Designing a minibinder against citrate lyase holo-[acyl-carrier protein] synthase

The binder covers a surface made of the target's N-terminal helix, a glycine-containing loop and a basic stretch near the C-terminus. The target is citrate lyase holo-[acyl-carrier protein] synthase from Bacillota, possibly just one domain of it, and the binder is a helical protein of 63 residues. Every structure and binding outcome here is computed, and none is measured.

Target sequence: MNKKEQVIEEILNAREKRAEMQRELINIYKNTLISFTLNIPGVEKHNPTFTKIHENGIELLEEELEKQNIKLLHKIVQTTADGDEAFLVVDADQWRVKRVTTSIEENHKLGRLFDFDVINVNGEQVSRSGIGLHSRKCLLCNNSAKACGRSRNHSVSELLYKIYELIDYEELYISNF

Starting binder: MEEFREFVEDQAHLFDISLKEMARIIKRRYERKLERYGDKMSEKERAKYEEGIEVAKEIIRND

Co-folded model of the target and the binder:
Amino acid sequence: MNKKEQVIEEILNAREKRAEMQRELINIYKNTLISFTLNIPGVEKHNPTFTKIHENGIELLEEELEKQNIKLLHKIVQTTADGDEAFLVVDADQWRVKRVTTSIEENHKLGRLFDFDVINVNGEQVSRSGIGLHSRKCLLCNNSAKACGRSRNHSVSELLYKIYELIDYEELYISNF
Amino acid sequence: MEEFREFVEDQAHLFDISLKEMARIIKRRYERKLERYGDKMSEKERAKYEEGIEVAKEIIRND
């Protein structure tokens, strides 16, 4: 097994462990769960820059939950072979939570990088269509992320270049103000 | 089956590896799960892994 395949195996193992944690948290709390990762292509899933962006996304989420008077019941933040991940158990119905997470994804400059997965008390993913919204858009173009991915229009290198370009603009803007 | 093939294609793209390489990785992983946990799985779970292996074999054979 070559080195790249070993890295991919570790990423896939981390994804399975994330799914197990999601099931465990739903079983323990019986409440809506937010599972948060960054949408990073390729095999390099973690570095200090991505960790800072993930932390910023958690801050944005917690600020919005507080504004909406949604109680946070439990929070786990960890780093894995598949990057940074966070789990937030919240005391609100699935549709209200989905509106909060989608608003962040749509309105923030880095929002297309944020992957807030909302899971209901039955362990089911809550879709954007369930609140009357379009699919998430591609990082590089205005096509849906799913349709753009299926057409393979953008290489991993193009996607990474755009991601770092967005991060550099965000850091420069925030740091200078 | 078509949904699983799409999943393999998407993962191959995002990891920047060939469809054949991705199918080999997934097939190997599913085979290990059946070997290690197969007697503890429901019949539905077992059938899902077996179906995934067959689709992966088809991809490897035809690629």
């Amino acid at each position: 097994m070559n080195k790249k395949e070993q890295v991919i195996e570790e990423i896939l193992n981390a994804r399975e462990k994330r799914a197990e944690m999601q099931r465990e948290l739903i079983n323990i709390y019986k409440n809506t769960l937010i599972s948060f990762t960054l949408n990073i292509p390729g095999v390099e899933k973690h570095n200090p820059t991505f960790t800072k962006i993930h932390e910023n996304g958690i801050e944005l989420l917690e600020e919005e939950l507080e504004k909406q008077n949604i109680k946070l019941l439990h929070k786990i933040v960890q780093t894995t072979a598949d990057g940074d991940e966070a789990f937030l158990v919240v005391d609100a119905d699935q549709w209200r939570v989905k509106r909060v997470t989608t608003s962040i994804e749509e309105n923030h400059k880095l929002g297309r990088l944020f992957d807030f997965d909302v899971i209901n008390v039955n362990g089911e993913q809550v879709s954007r269509s369930g609140i009357g919204l379009h699919s998430r858009k591609c990082l590089l173009c205005n096509n849906s992320a799913k349709a753009c991915g299926r057409s393979r229009n953008h290489s991993v290198s193009e996607l990474l270049y755009k991601i770092y370009e967005l991060i550099d603009y965000e850091e420069l803007y925030i740091s200078n103000f | 089956m078509e949904e699983f093939r799409e999943f393999v294609e998407d993962q191959a793209h995002l990891f920047d590896i060939s469809l054949k390489e991705m199918a080999r990785i997934i097939k190997r992983r599913y085979e290990r799960k059946l070997e290690r946990y197969g007697d503890k799985m429901s019949e539905k779970e077992r059938a899902k892994y077996e179906e995934g292996i067959e689709v992966a074999k088809e991809i490897i054979r035809n690629d």

Changes always refer to the binder. Each variant is built on and compared with the reference, meaning the best design up to that point.

D10E/F15W/I25N/R29N is predicted to weaken binding severely, and no reliable complex emerges. In the reference, binder F15 sits against target I8, I11 and L12, binder I25 covers target E5 and I8, and binder R29 pairs with target E9 and E16. Crowding at 15, lost hydrophobic cover and lost charge could all contribute.

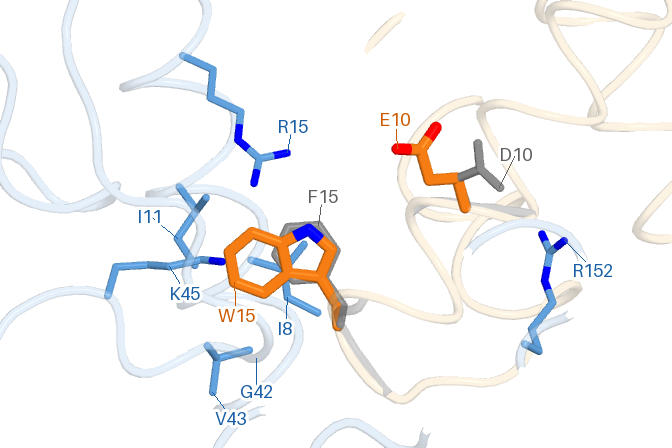
F15W and D10E, laid onto the earlier design's pose near target I8, I11, R15 and R152, with old side chains gray, new ones orange and target residues blue. Throughout, dashed lines are the polar contacts of just the one model drawn; the description keeps to bonds found in a majority of the models.

D16N/K33V is expected to reduce affinity sharply. The asparagine, in the loop after binder helix 1, keeps the backbone hydrogen bond to target K4 and the contact with target V156. Valine gives up the salt bridge to target E16, and binder F15 loses its own backbone bond to target K4. Lost charge complementarity is plausible, though these modest differences hardly explain so large a drop.

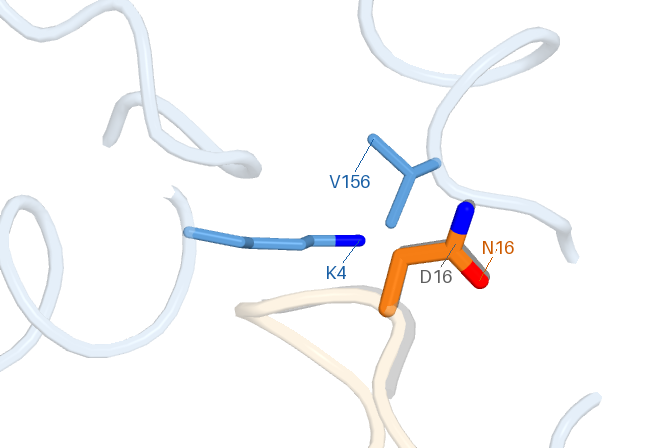
D16N beside target K4 and V156.

With E9R/R29Y, predicted binding is essentially unchanged. Binder position 9 lets go of target R152, and position 29 loses its salt bridges. The tyrosine instead lies along target L12, N13 and E16, hydrogen bonding to N13, which may offset the losses. The starting design remains the reference.

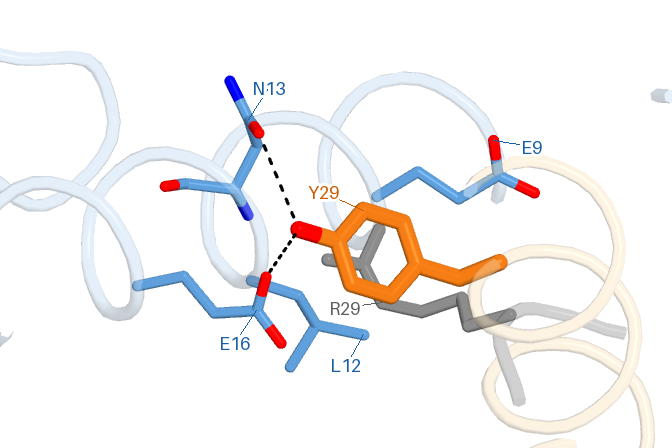
R29Y with target E9, L12, N13 and E16.

E9L/D10E/Q11L/H13N also leaves expected affinity about where it was. On binder helix 1, leucine at 9 trades the salt bridge with target R152 for contact with target R150, while the longer acid at 10 reaches target K146 and pairs with R150. Position 11 loses its hydrogen bond to target R15, and asparagine at 13 bonds to the backbone of target G149 and R150. The contacts shift without a net gain, and nothing is kept.

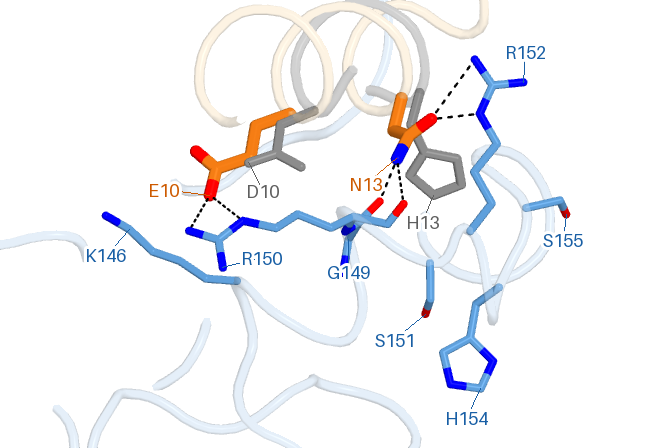
H13N and D10E near target K146, G149, R150 and R152.

E6R/F15L/I17M is predicted to weaken binding. Arginine at 6 puts a positive charge beside target R150, and leucine at 15 still meets target I8 and I11 but loses L12 and the backbone bond to K4. Methionine touches target K4 and I8 just as isoleucine did, so repulsion and the smaller side chain at 15 are the likelier causes.

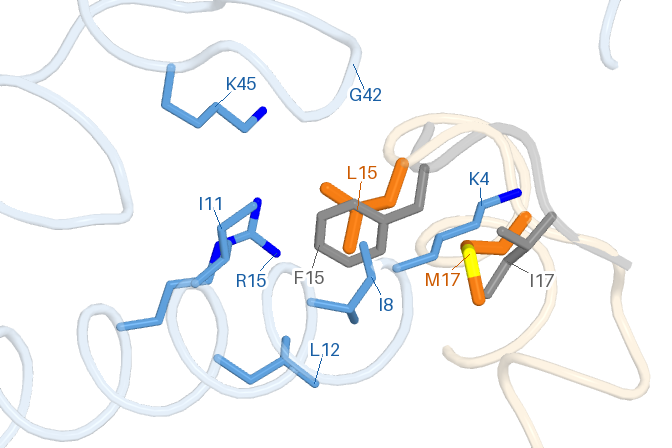
F15L and I17M near target K4, I8, I11 and L12.

For L14I/F15E/K33N, expected affinity falls steeply, and the model cannot place the binder with confidence. The variant replaces the ring on the target's hydrophobic patch with an acid and removes the lysine that paired with target E16. It also puts a beta-branched residue at 14, whose backbone bonded to target G42. Charging the hydrophobic contact is the obvious suspect, but is not tested alone.

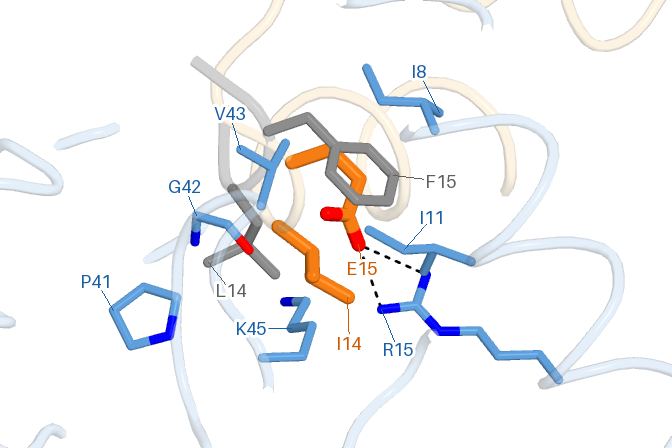
F15E and L14I near target I8, I11, R15 and G42.

E6Y/F7W/D10E is predicted to strengthen binding. Tyrosine at 6 keeps the contact with target R150 and adds a hydrogen bond to the backbone of target K146. The tryptophan makes no consistent target contact, and the glutamate only grazes target G149. An aromatic ring suits an arginine neighbor, so the tyrosine is the most visible explanation, although credit belongs to the set. All three changes enter the reference.

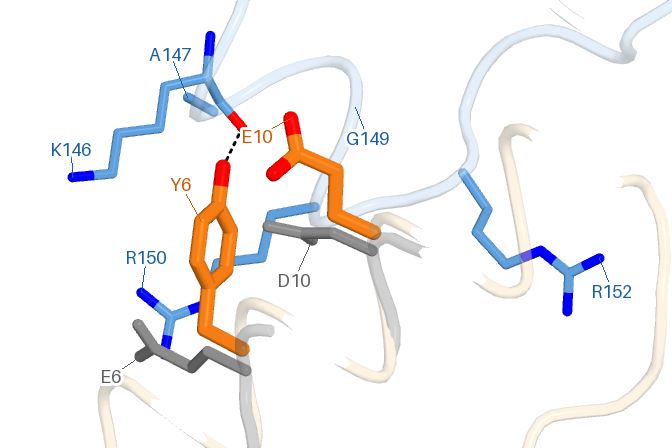
E6Y and D10E near target K146, G149 and R150.

A12I/L14I/F15N/I17R is expected to reduce affinity drastically, leaving no trustworthy binding mode. Binder F15 and I17 both rested on target I8, and here they become polar or charged, with the arginine at a position next to target K4. Stripping hydrophobic cover from this patch probably matters, though the isoleucines at 12 and 14 could also disturb the end of binder helix 1.

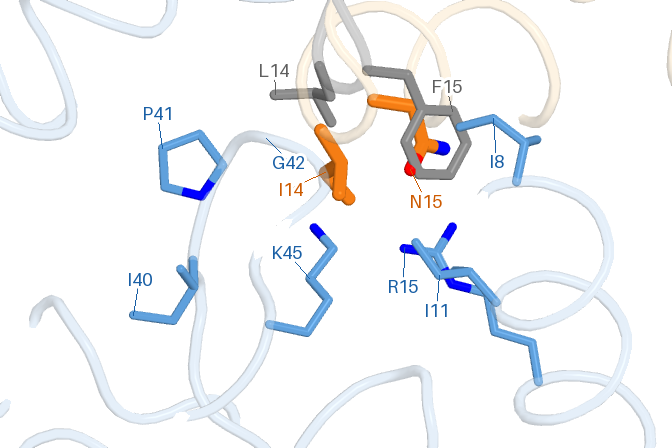
F15N and L14I near target I8, I11, R15 and G42.

Y6D/I25Y is predicted to weaken binding. Aspartate forms a salt bridge with target R150 but loses the bond to the backbone of target K146. Tyrosine at 25, on binder helix 2, extends its reach to target E9 and L12, while binder I17 slips off target I8. The new contacts apparently fail to repay the lost ring at 6 or a bulkier fit at 25.

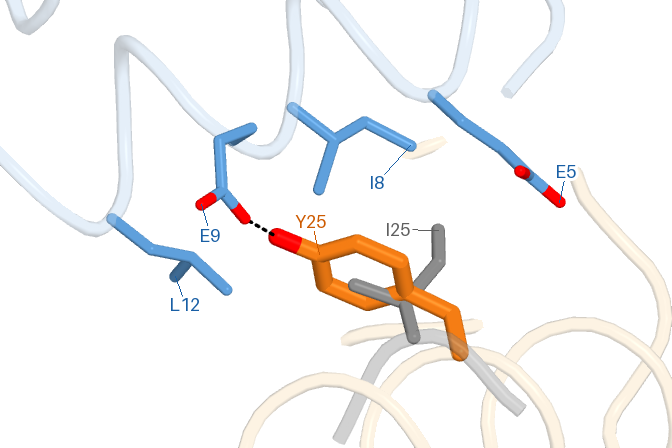
I25Y against target E5, I8, E9 and L12.

M22F/I25L is expected to enhance affinity. Methionine at 22 only brushed target L12, whereas phenylalanine settles against target I8. Leucine keeps the contacts with target E5 and I8 and adds E9, and binder F15 now reaches target V43 too. Better hydrophobic filling along the target's first helix is a reasonable reading, and the pair is carried forward.

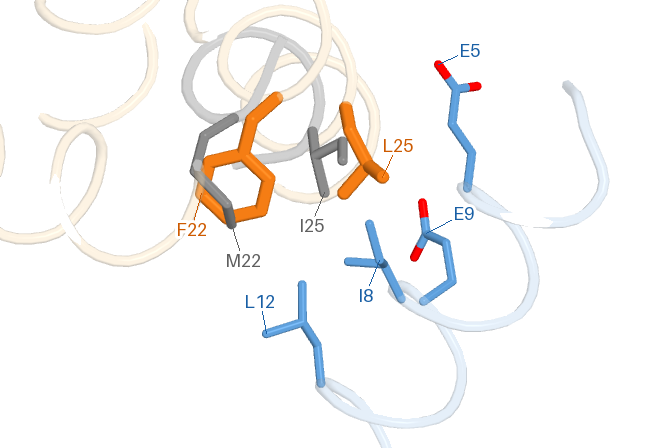
I25L and M22F facing target E5, I8, E9 and L12.

L14E/K33M/D63N makes little difference to predicted binding. Glutamate at 14 preserves the backbone bond to target G42 and gains salt bridges with target R15 and K45. Methionine drops the bridge to target E16, and position 63 stays clear of the target. The reference stands, and the lysine at 33 looks dispensable in this setting.

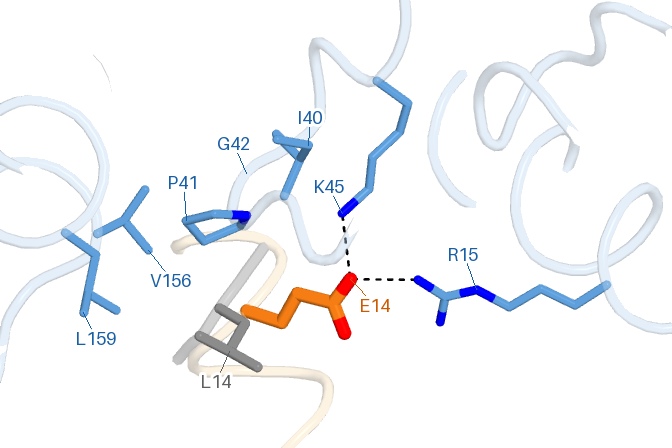
L14E near target R15, G42 and K45.

A large loss of affinity is expected for L14K/D16L/I26V/R29P, which has no dependable docked arrangement. Lysine at 14 brings positive charge toward target R15 and K45, and leucine removes the loop's acid near target K4. Proline at 29 erases the salt bridges to target E9 and E16 and may kink binder helix 2. Position 26 had only a glancing contact with target L12, so the other changes are more suspect.

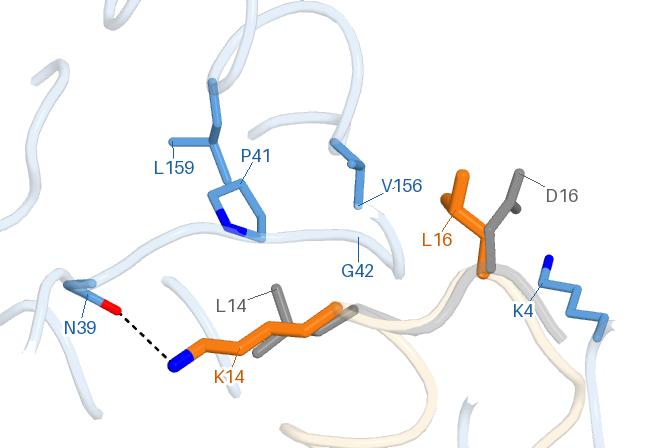
L14K and D16L near target K4, G42 and V156.

L14E/A47E is predicted to bind about as well as the reference and is not adopted. Glutamate at 14 again pairs with target R15 and K45, while position 47, on binder helix 3, has no lasting contact before or after. Binder E9 loses its bridge to target R152 and binder F22 leaves target I8, which may cancel any benefit.

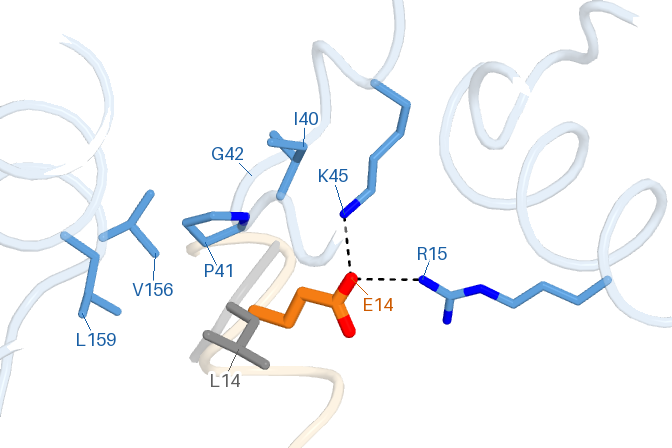
L14E with target R15, G42 and K45.

With L14E/I17V, expected affinity again holds level, and the reference stays. The same salt bridges form at 14. Valine in the binder's loop gives up target I8 for target K4 and makes a backbone hydrogen bond to target R152, while binder E3 and E9 lose their bridges to target R150 and R152. This looks like an even exchange.

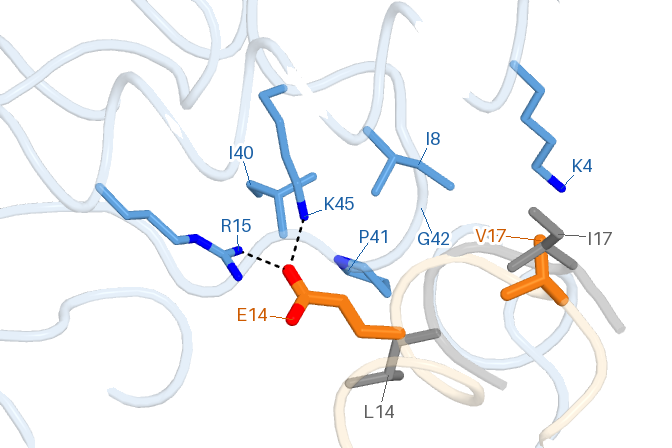
L14E and I17V near target K4, I8, R15 and K45.

D16E/I17Y/E21A/L25K is predicted to weaken binding. The backbone bond from 16 to target K4 survives, tyrosine spreads over target K4, E5 and I8, and alanine removes an acid close to target E5. Lysine at 25 pairs with target E9, but binder R28 and R32 lose their bridges to target E5 and E9. The lysine may compete with those arginines while covering target I8 less comfortably than leucine.

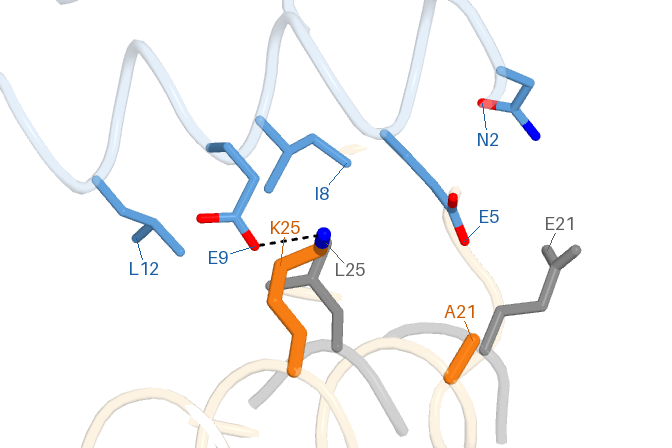
L25K and E21A near target E5, I8, E9 and L12.

E3A/F15W/E21R/R29E is expected to reduce affinity greatly, and the prediction settles on no convincing complex. Alanine removes a salt bridge to target R150, and glutamate at 29 puts an acid where arginine paired with target E9 and E16. Tryptophan may also overfill the site at 15. Arginine at 21 could in principle suit target E5, but any such benefit is hidden.

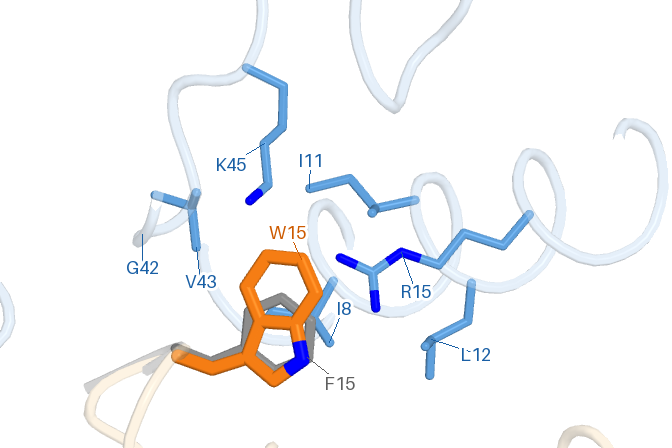
F15W among target I8, I11, L12, R15 and V43.

Y6E/F15E is predicted to weaken binding substantially. Position 6 still touches target R150. Glutamate at 15 finds salt bridges with target R15 and K45 and keeps I8, but loses I11, L12, V43 and the backbone bond to K4. Although the tyrosine is removed too, the result suggests that charge pairing cannot replace the ring's hydrophobic contacts.

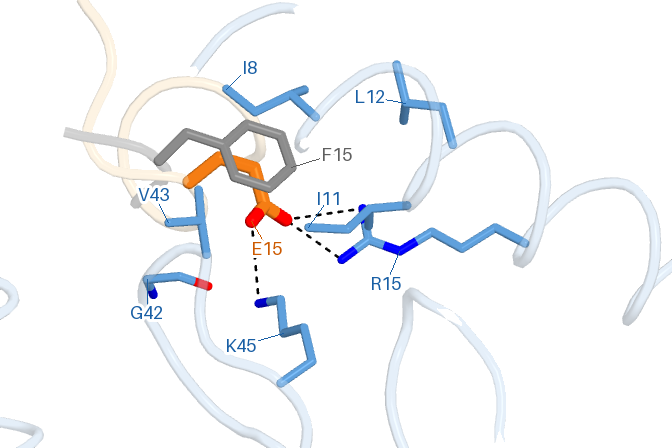
F15E among target I8, I11, L12, R15 and K45.

Q11T/H13S/L14E/I17V is expected to enhance affinity and becomes the reference. Threonine gives up the hydrogen bond to target R15, and serine bonds to the backbone of target G149 in place of H154 while staying against R152. Positions 14 and 17 behave as before, and binder E10 lies against target K146 and R150. Since L14E/I17V alone was neutral, the gain appears to need Q11T, H13S or both. Smaller side chains may let binder helix 1 seat more snugly.

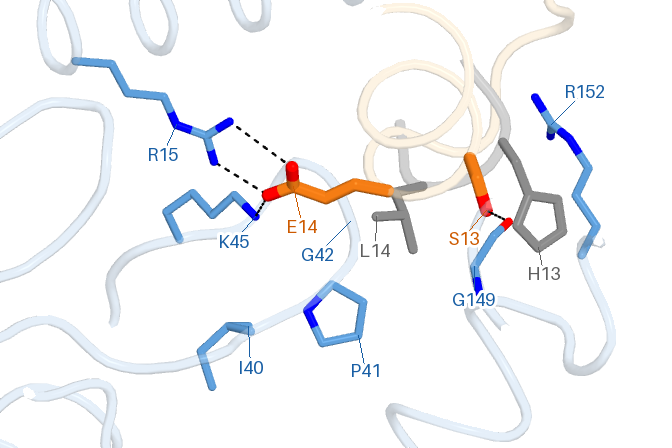
L14E and H13S near target R15, K45, G149 and R152.

E9W/E10P/F15I is predicted to weaken binding markedly. Tryptophan retains the contact with target R150, but proline abandons target K146 and R150 and probably strains binder helix 1. Isoleucine at 15 keeps only target I8 of the ring's former partners, and binder Y6 comes away from target R150. Both the basic stretch and the hydrophobic patch lose contacts, and the variant is set aside.

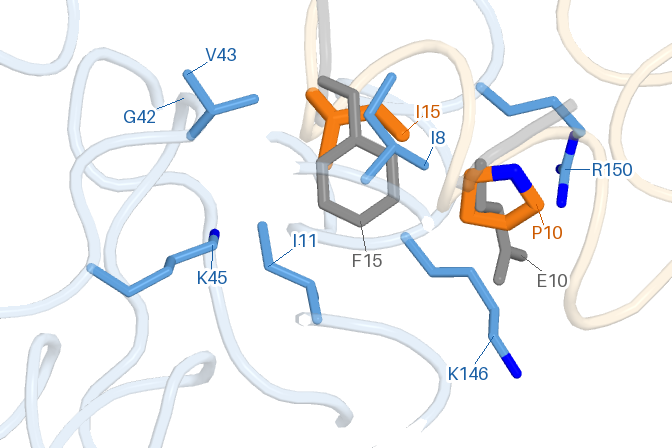
F15I and E10P near target I8, I11, K146 and R150.

The best design overall combines E6Y/F7W/D10E, M22F/I25L and Q11T/H13S/L14E/I17V. It is predicted to bind far more strongly than the starting design, with a confidently modelled interface.

Final binder: MEEFRYWVEETASEFDVSLKEFARLIKRRYERKLERYGDKMSEKERAKYEEGIEVAKEIIRND

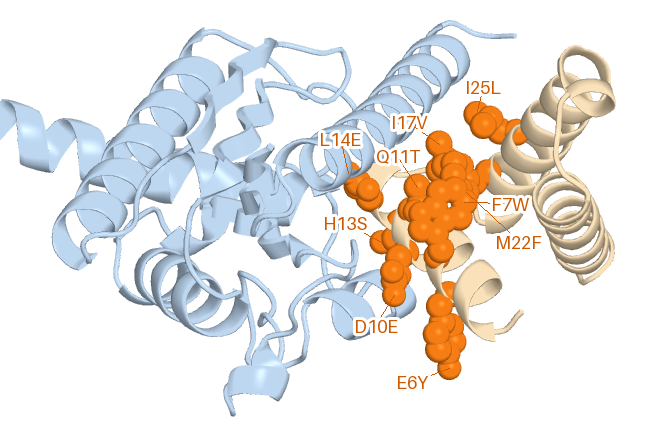
The whole final complex, with the target pale blue, the binder pale orange and side chains that differ from the start as orange spheres.

The predictions favor a hydrophobic center on target I8, I11, L12 and V43, covered by phenylalanine at binder position 15, with phenylalanine at 22 and leucine at 25 alongside. Every variant that replaces binder F15 fares worse, though always in company with other changes. The binder's backbone at 14 to 17 adds hydrogen bonds to target G42, K4 and R152, with aspartate at 16 and valine at 17 in the loop.

Around that center, the predictions favor tyrosine at binder position 6 and glutamate at 10 against target R150, and small polar residues at 11 and 13. Glutamate at 14 suits target R15 and K45, but brings no clear gain without those small neighbors. Binder R28, R29, R32 and K33 complement target E5, E9 and E16, with some tolerance for tyrosine at 29 or methionine at 33. They disfavor variants that put charge at 15 or 25, place like charges across the interface, or introduce proline into the contacting helices, and an added salt bridge is no assurance of stronger predicted binding.